# Fitting a minibinder to a DjlA domain, mutation by mutation

How do you cover an oily patch of protein without stranding the polar groups around it? Burying hydrophobic side chains is generally favourable, but taking water from a charge is costly unless a partner replaces it. This site poses that problem: its helices and loops mix methionines, leucines and aromatic rings with glutamates and arginines.

The target is a co-chaperone DjlA N-terminal domain-containing protein from unclassified Elusimicrobiota: MEEKHIETPADAVMAVAVLAVQSDGQIQEAELDRLAALANINPLFEAVADKRAYVQGIVALVGGQPPETVLSKAYRMLPSHLRESAYAWAAELVETDDKVTDAERAFMEKLRRALDISEPFKKQVSSMMAILKRR

The starting design is a 64-residue minibinder: MSLSEVLRRLGARSVIMRTRDGLIYFIEAFDLTEEDKRDLYEAFEELRRETGLPIFVVIRVRRR

Modelled complex:
Amino acid sequence: MEEKHIETPADAVMAVAVLAVQSDGQIQEAELDRLAALANINPLFEAVADKRAYVQGIVALVGGQPPETVLSKAYRMLPSHLRESAYAWAAELVETDDKVTDAERAFMEKLRRALDISEPFKKQVSSMMAILKRR
Amino acid sequence: MSLSEVLRRLGARSVIMRTRDGLIYFIEAFDLTEEDKRDLYEAFEELRRETGLPIFVVIRVRRR
């Protein structure tokens, strides 16, 4: 490991995303590709040249410390709107085939508390995702 | 090209949510090429510059 640390808000948001993907098991190549593709679209990650290598570095960083430590660092690094954004992204990431496992649900509640996300905001996220699923 | 025009060309659906100081776009799209992703990035950058607001994107890409 190159001793990477959570140094920027972008690092913190990606670290939360990695934890969300890992909440139901080990992150797979397809999930790495997905995170990198999403980083290419979000202006938050504009300074990152190689998104795939970046995501791999964040995976290593997250794996090197307890999840609670990662979430505490993210809370301190992120302004409130990015705490909310990270939560919303995690909520979308944990949903597989329109379902959320018990492990993923437990992670999301831990995340909500760690990032100080309000219950009304949680409900809004769920509502937005439900609107997109409606056919 | 504006974000609305890019999303329409892609056949994508979106909903917009306010955060405390910015916006989150939730997007469902299909079969995005690398050029499509670049077009989306540029449209979001333009929107951020025009509004002065932080913009975050949550996107799910599905296959047809």

Every structure and every effect on binding here is a computational judgement, with nothing measured. Each trial mutates the incumbent, the best binder so far, and mutations carry forward only when they improve on it.

## Trial 1: Arg18→Leu and Val57→His

Q: Are Arg18→Leu and Val57→His favourable for binding the target?

A: No, they are predicted to be strongly unfavourable. The binder's Arg18 only grazes target Phe121, while its Val57 rests against target Asn42 and hydrogen-bonds to it through the backbone. The variant cannot be placed reliably, so contacts cannot show which mutation is responsible.

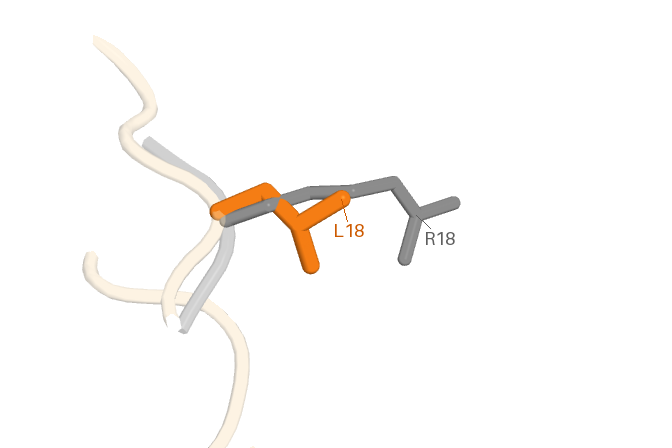
Arg18→Leu overlaid on the earlier pose, with the old side chain gray and the new one orange; target residues, blue in close-ups, are too distant to appear. Dashes in these pictures mark polar contacts in a single prediction; the text follows the consensus of the predictions, so the two can differ.

## Trial 2: Phe30→Tyr

Q: How does Phe30→Tyr alter the way the binder recognises the target?

A: Predicted recognition is essentially unchanged. Neither ring on the binder's second strand keeps a steady hold on the target, so the added hydroxyl probably has little to act on.

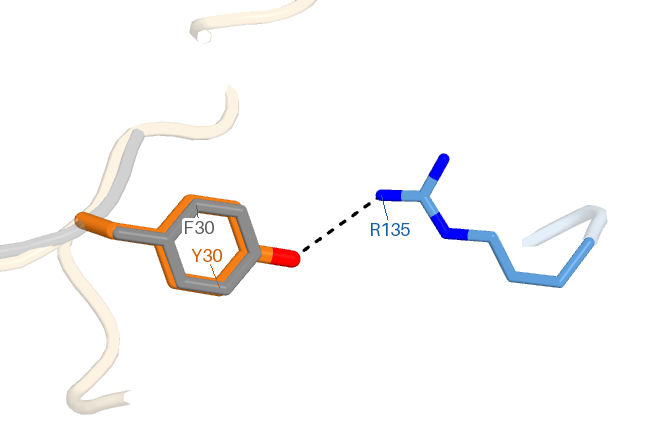
Phe30→Tyr with target Arg135.

## Trial 3: Phe26→Tyr and Pro54→Ala

Q: Would you rate Phe26→Tyr with Pro54→Ala as positive, negative or null for affinity?

A: Negative, by prediction. On the binder's second strand, Phe26 nestles among target Ala88, Val125, Met128 and Met129. Tyrosine keeps the methionines but trades the others for Leu132, perhaps because its hydroxyl suits this oily hollow poorly. Binder Ala54 still meets target His81, though losing proline's stiffness in that loop could also matter.

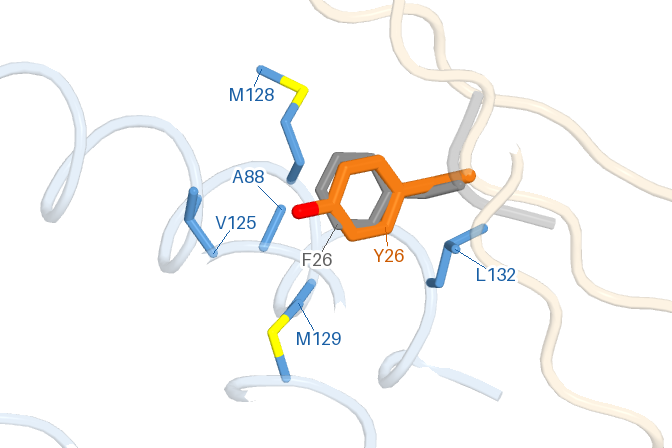
Phe26→Tyr with target Ala88, Val125, Met128, Met129 and Leu132.

## Trial 4: Glu28→Lys and Ile59→Val

Q: Do Glu28→Lys and Ile59→Val weaken or strengthen binding?

A: They strengthen predicted binding, and both enter the incumbent. On the binder's second strand, Glu28 hardly reaches target Leu132 and Arg135, whereas lysine lies against Leu132 and hydrogen-bonds to its backbone. On the third strand, valine preserves isoleucine's contacts with target Leu38 and Ile41. Binder Arg62 also gains a salt bridge to target Asp98. This trial alone cannot divide the credit.

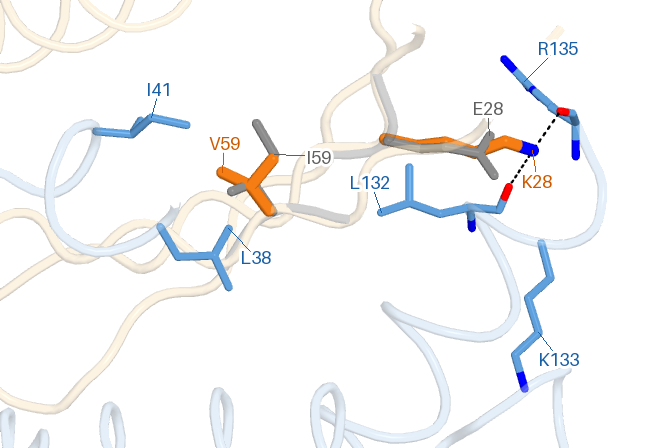
Glu28→Lys and Ile59→Val with target Leu38, Ile41, Leu132 and Arg135.

## Trial 5: Thr19→Leu

Q: Could you say whether Thr19→Leu is a favourable change?

A: Yes, it is computed to be favourable, and Leu19 joins the incumbent. Both side chains reach from the binder's first strand to target His81, Glu84 and Phe121. The longer leucine may fill that space better, outweighing the lost backbone hydrogen bond from binder Arg20 to target Glu84.

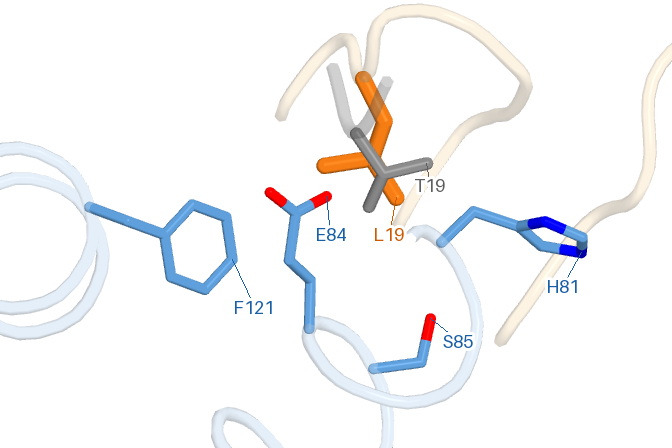
Thr19→Leu with target His81, Glu84 and Phe121.

## Trial 6: Met17→Leu

Q: How does Met17→Leu alter recognition?

A: Modelled recognition is about the same, so methionine stays. From the binder's first strand, both residues touch target Phe121, Gln124, Val125 and Met128, suggesting that a similarly sized aliphatic chain can do the same job.

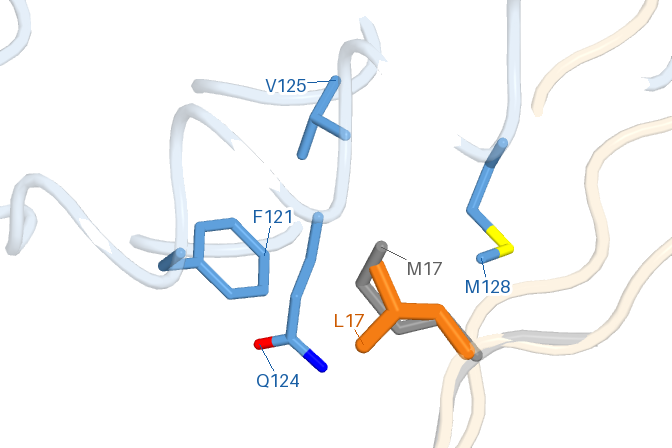
Met17→Leu with target Phe121, Gln124, Val125 and Met128.

## Trial 7: Met17→Ser and Arg60→His

Q: Is Met17→Ser with Arg60→His positive, negative or null for affinity?

A: Strongly negative, by prediction. Serine hydrogen-bonds to target Gln124 but gives up Phe121 and Val125. On the binder's third strand, histidine hydrogen-bonds to target Glu92 but lacks arginine's salt bridges to Glu92 and Glu95. Lost hydrophobic burial, lost charge pairing or both could explain the drop.

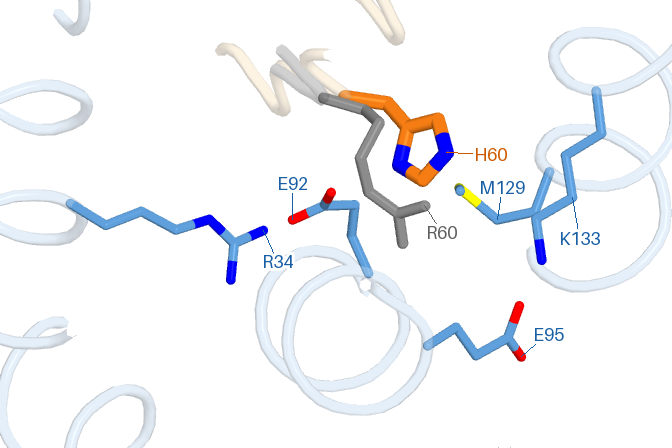
Arg60→His with target Arg34, Glu92 and Glu95.

## Trial 8: Lys28→Asp and Phe30→Tyr

Q: Do Lys28→Asp and Phe30→Tyr weaken or strengthen binding?

A: They are expected to weaken it. Aspartate still touches target Leu132 but cannot donate lysine's hydrogen bond, and binder Arg62 loses its bridge to target Asp98. Tyrosine again makes no lasting contact and is neutral alone in trial 2, making aspartate the likelier cause.

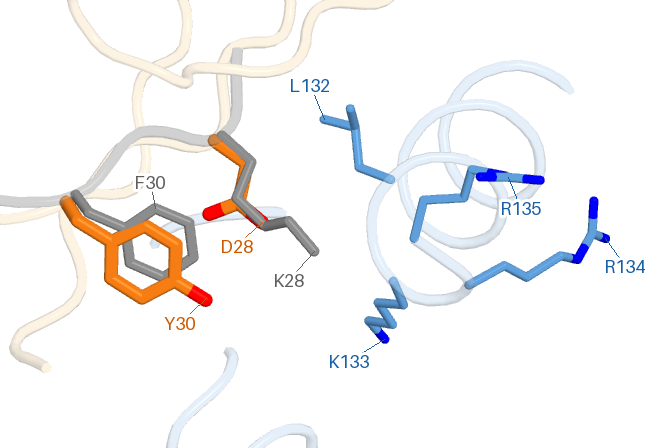
Lys28→Asp and Phe30→Tyr with target Leu132, Lys133, Arg134 and Arg135.

## Trial 9: Lys28→Glu

Q: Is Lys28→Glu favourable for binding?

A: No, the prediction is unfavourable. Glutamate loses the hydrogen bond to target Leu132 and only brushes that residue. Because binder Val59 remains, this reversal isolates lysine's benefit, which plausibly comes from its amino group reaching a backbone carbonyl.

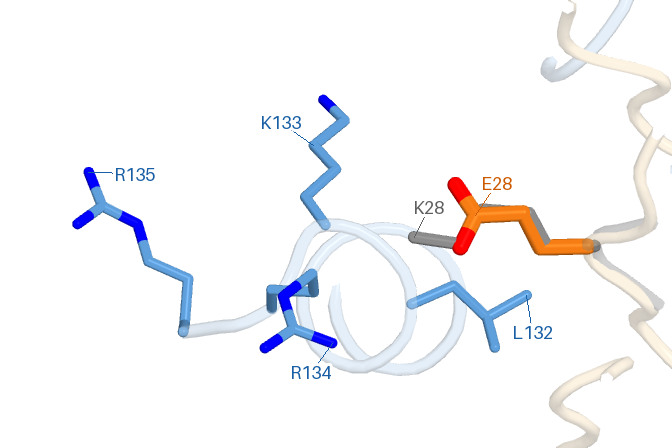
Lys28→Glu with target Leu132, Lys133, Arg134 and Arg135.

## Trial 10: Ser14→Arg and Leu32→Glu

Q: How do Ser14→Arg and Leu32→Glu alter recognition?

A: Predicted recognition worsens sharply. Ser14, on the binder's first strand, just skims target Leu132, and Leu32, in a binder loop, skims target Ile41. No dependable arrangement emerges for the variant, and such faint contacts do not explain the loss.

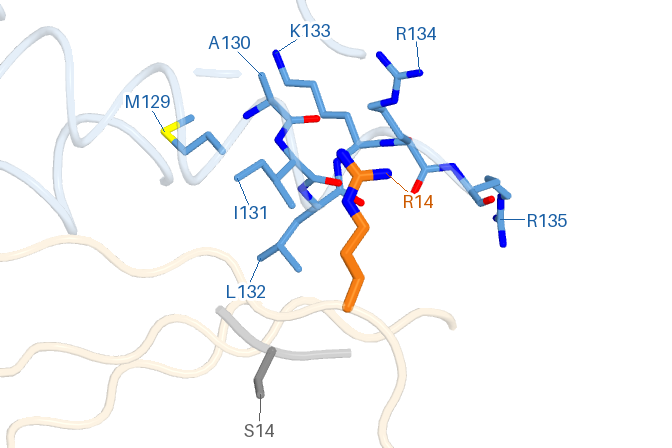
Ser14→Arg overlaid on the earlier pose, with target Met129 through Arg135.

## Trial 11: Phe26→Met and Glu45→Asp

Q: Would you rate Phe26→Met with Glu45→Asp as positive, negative or null?

A: Most likely null for predicted affinity, so neither is kept. Methionine retains target Met129 but loses Ala88, Val125 and Met128. On the binder's second helix, aspartate leaves a negative charge near target Glu46, as before. The contacts do not explain why the reduced packing costs so little.

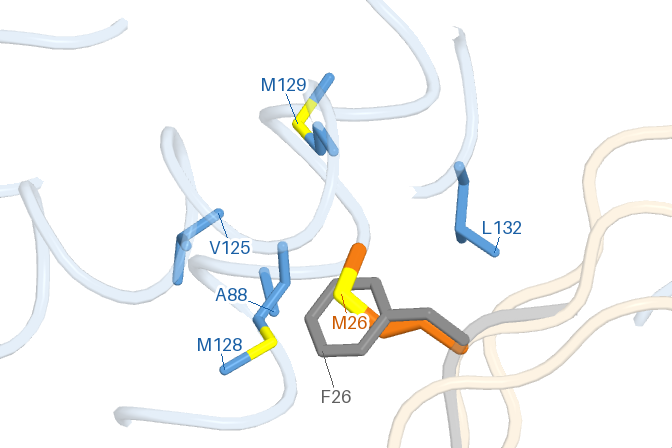
Phe26→Met with target Ala88, Val125, Met128 and Met129.

## Trial 12: Leu19→Lys and Ile24→Thr

Q: Do Leu19→Lys and Ile24→Thr weaken or strengthen binding?

A: They greatly weaken modelled binding. Lysine forms a salt bridge with target Glu84 but abandons His81 and Phe121. On the binder's second strand, threonine nearly loses isoleucine's contact with target Ser85. The new charge pair apparently cannot repay the combined loss of packing.

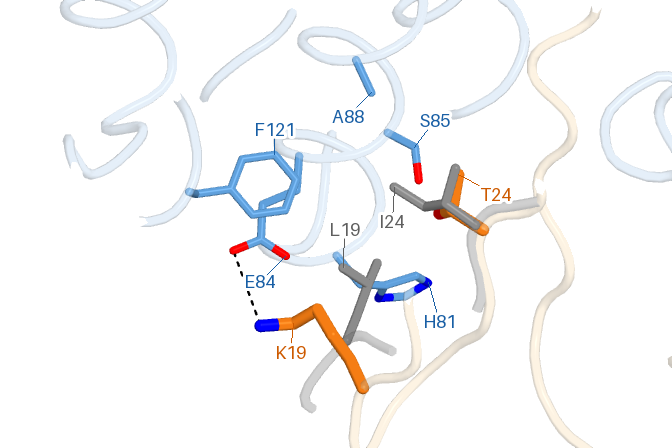
Leu19→Lys and Ile24→Thr with target His81, Glu84, Ser85 and Phe121.

## Trial 13: Ile55→Phe and Arg62→His

Q: Could you say whether Ile55→Phe and Arg62→His are favourable?

A: No, they are computed to be very unfavourable. Both lie on the binder's third strand. Phenylalanine settles against target Pro43, which isoleucine scarcely reaches, while the shorter, mostly uncharged histidine loses arginine's salt bridge to target Asp98. Either the broken bridge or the added bulk may be responsible.

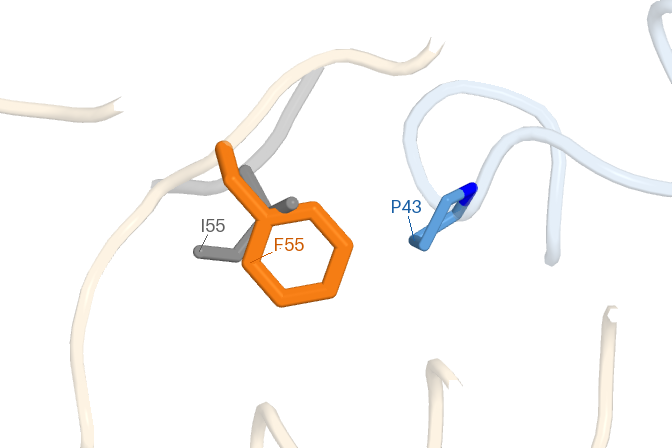
Ile55→Phe with target Pro43.

## Trial 14: Phe26→Trp and Phe44→His

Q: How do Phe26→Trp and Phe44→His alter recognition?

A: Recognition is predicted to become much worse. Tryptophan keeps phenylalanine's partners and adds target Leu132, but binder Val58 loses target Ala88. On the binder's second helix, His44 keeps target Pro43, while both it and Tyr41 let go of target Ile41. Crowding by tryptophan and poorer hydrophobic cover from histidine are both plausible causes.

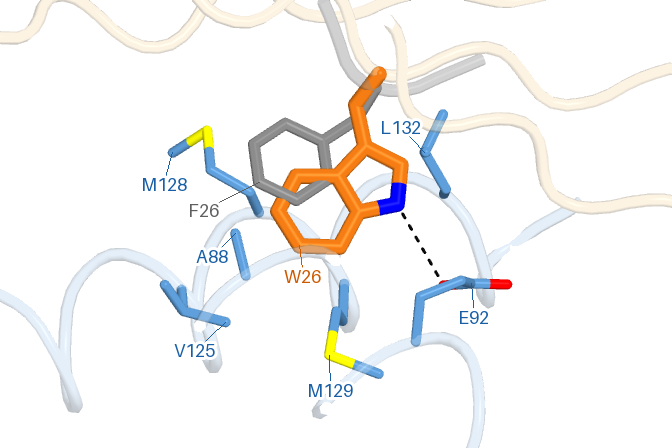
Phe26→Trp with target Ala88, Val125, Met128, Met129 and Leu132.

## Trial 15: Met17→Phe

Q: Is Met17→Phe positive, negative or null for affinity?

A: Strongly negative, as modelled. The ring touches target Phe121, Gln124 and Met128 but misses Val125. Methionine and leucine both reach that valine, whereas serine does not, so shape seems to matter beyond oiliness alone.

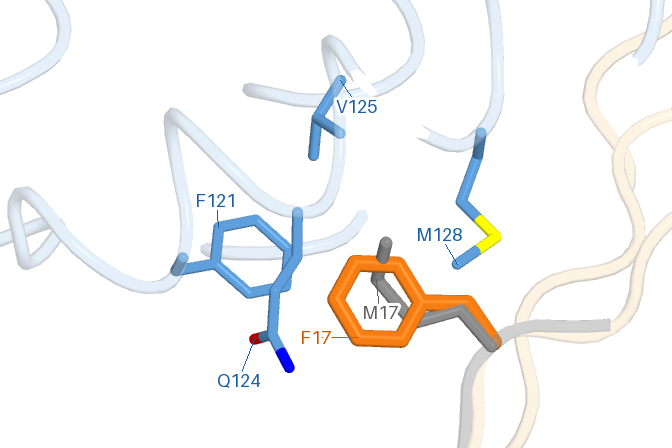
Met17→Phe with target Phe121, Gln124, Val125 and Met128.

## Trial 16: Val58→Leu

Q: Does Val58→Leu weaken or strengthen binding?

A: It weakens predicted binding severely. Valine, on the binder's third strand, fits against target Ala88, Trp89 and Glu92, and leucine loses Glu92. Binder Phe26 also loses target Ala88, and binder Arg60 its bridge to target Glu95. The extra carbon and shifted branch may displace these neighbours.

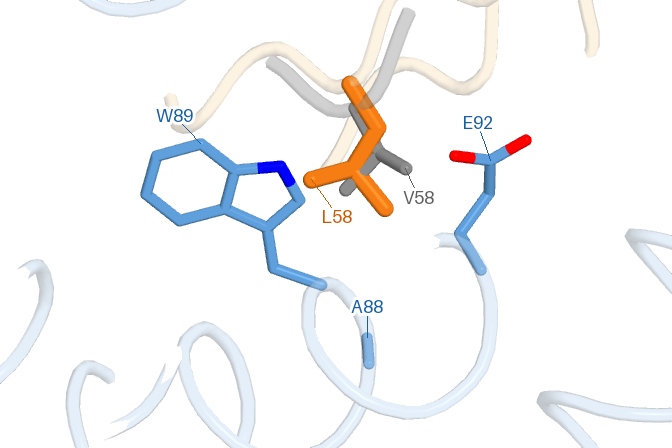
Val58→Leu with target Ala88, Trp89 and Glu92.

## Trial 17: Leu19→Gln and Glu34→Gln

Q: Are Leu19→Gln and Glu34→Gln favourable changes?

A: They are predicted to be neutral, so the incumbent stands. Binder Gln19 loses target Phe121 but hydrogen-bonds to Glu84 and the backbone of His81, perhaps an even exchange. Position 34, on the binder's second helix, has no stable target contact either way.

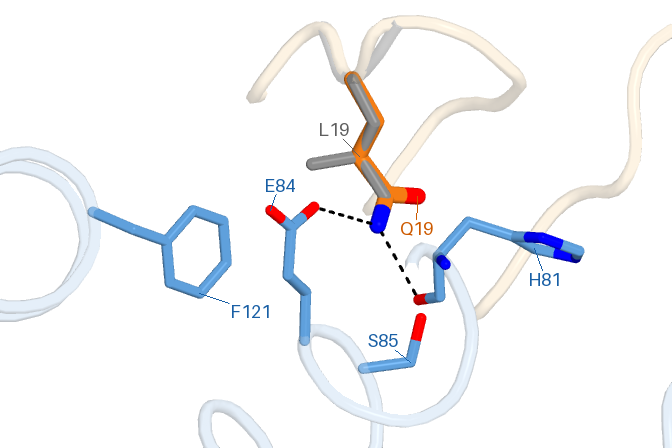
Leu19→Gln with target His81, Glu84 and Phe121.

## Trial 18: Leu19→Phe

Q: How does Leu19→Phe alter recognition?

A: Computed recognition worsens greatly. The ring keeps target Glu84 and Phe121 but loses His81, and a new salt bridge from binder Arg20 to target Glu84 does not compensate. Phenylalanine may be too bulky for a space that accepts leucine or glutamine.

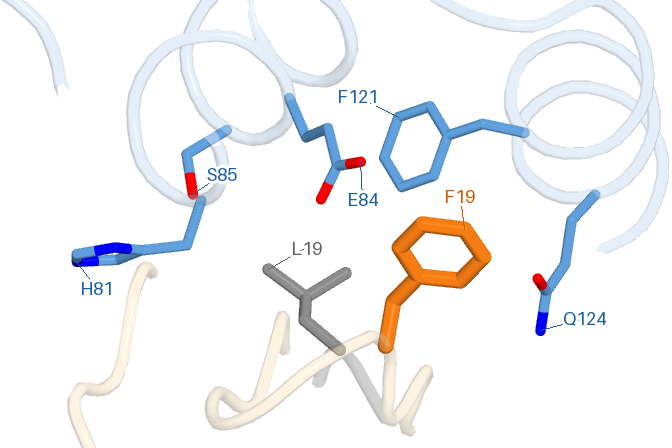
Leu19→Phe with target His81, Glu84 and Phe121.

## Trial 19: Tyr41→Asn and Val57→Pro

Q: Would you rate Tyr41→Asn with Val57→Pro as positive, negative or null?

A: Positive for predicted affinity, and both are kept. Binder Tyr41 lies across target Ile41, Asn42 and Pro43 and hydrogen-bonds to Glu46. Asparagine instead bonds to the backbone of target Asn40. Proline, lacking an amide hydrogen, gives up valine's backbone bond to target Asn42 but rests against Asn42 and Pro43. Binder Leu40 and Phe44 also lose target Ile41.

Proline's rigidity or asparagine's new bond might offset these losses, but the contacts do not settle why the pair helps.

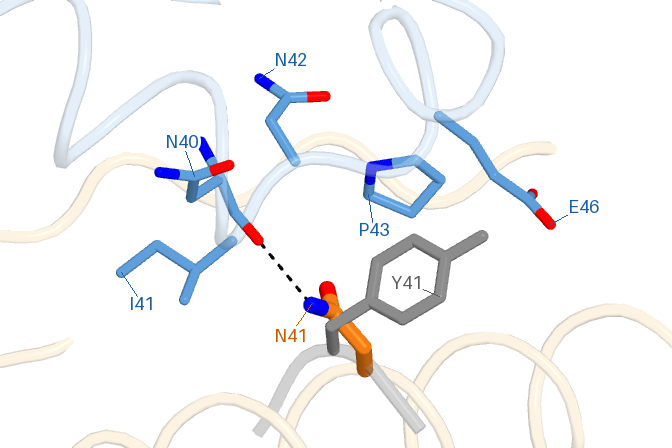
Tyr41→Asn with target Asn40, Ile41, Asn42, Pro43 and Glu46.

## The resulting design

The overall best carries Thr19→Leu, Glu28→Lys, Tyr41→Asn, Val57→Pro and Ile59→Val. Its interface is confidently modelled, and its predicted binding is far better than the starting design's.

Its sequence is: MSLSEVLRRLGARSVIMRLRDGLIYFIKAFDLTEEDKRDLNEAFEELRRETGLPIFPVVRVRRR

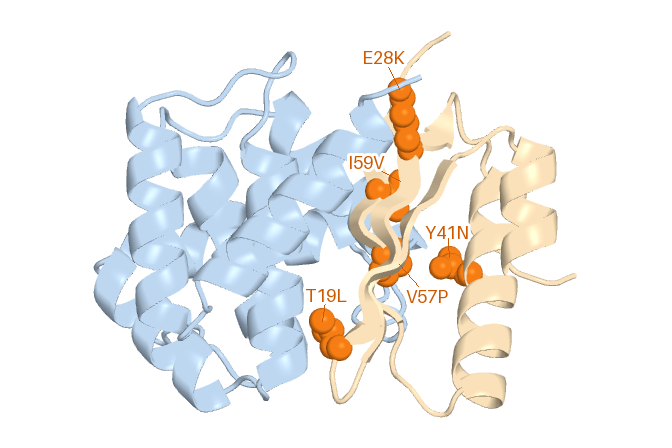
The whole complex, with the target pale blue, the binder pale orange and the mutated side chains as orange spheres.

## What this target wants

The predictions favour a closely fitted hydrophobic sheet. Binder Val15, Met17 and Phe26 cover the target helix running from Phe121 to Leu132, while binder Phe56 and Val58 meet target Trp89. On the binder, position 17 suits methionine or leucine, and position 58 prefers valine to leucine. Position 19 favours leucine and position 26 phenylalanine, with glutamine and methionine respectively tolerated in paired mutations.

Around that core, the predictions favour binder Lys28 reaching the backbone of target Leu132. They also support keeping binder Arg60 and Arg62 near target Glu92, Glu95 and Asp98, although neither arginine is tested alone. Beside the target's Asn40 to Pro43 stretch, they favour binder Asn41 and Pro57 together.

They argue against phenylalanine at binder positions 17 and 19, leucine at 58 and acidic residues at 28. Larger rings at 26 are also suspect, on evidence from paired mutations only. At this site, a new salt bridge or a bigger hydrophobe is no guarantee of better predicted binding if the neighbouring fit suffers.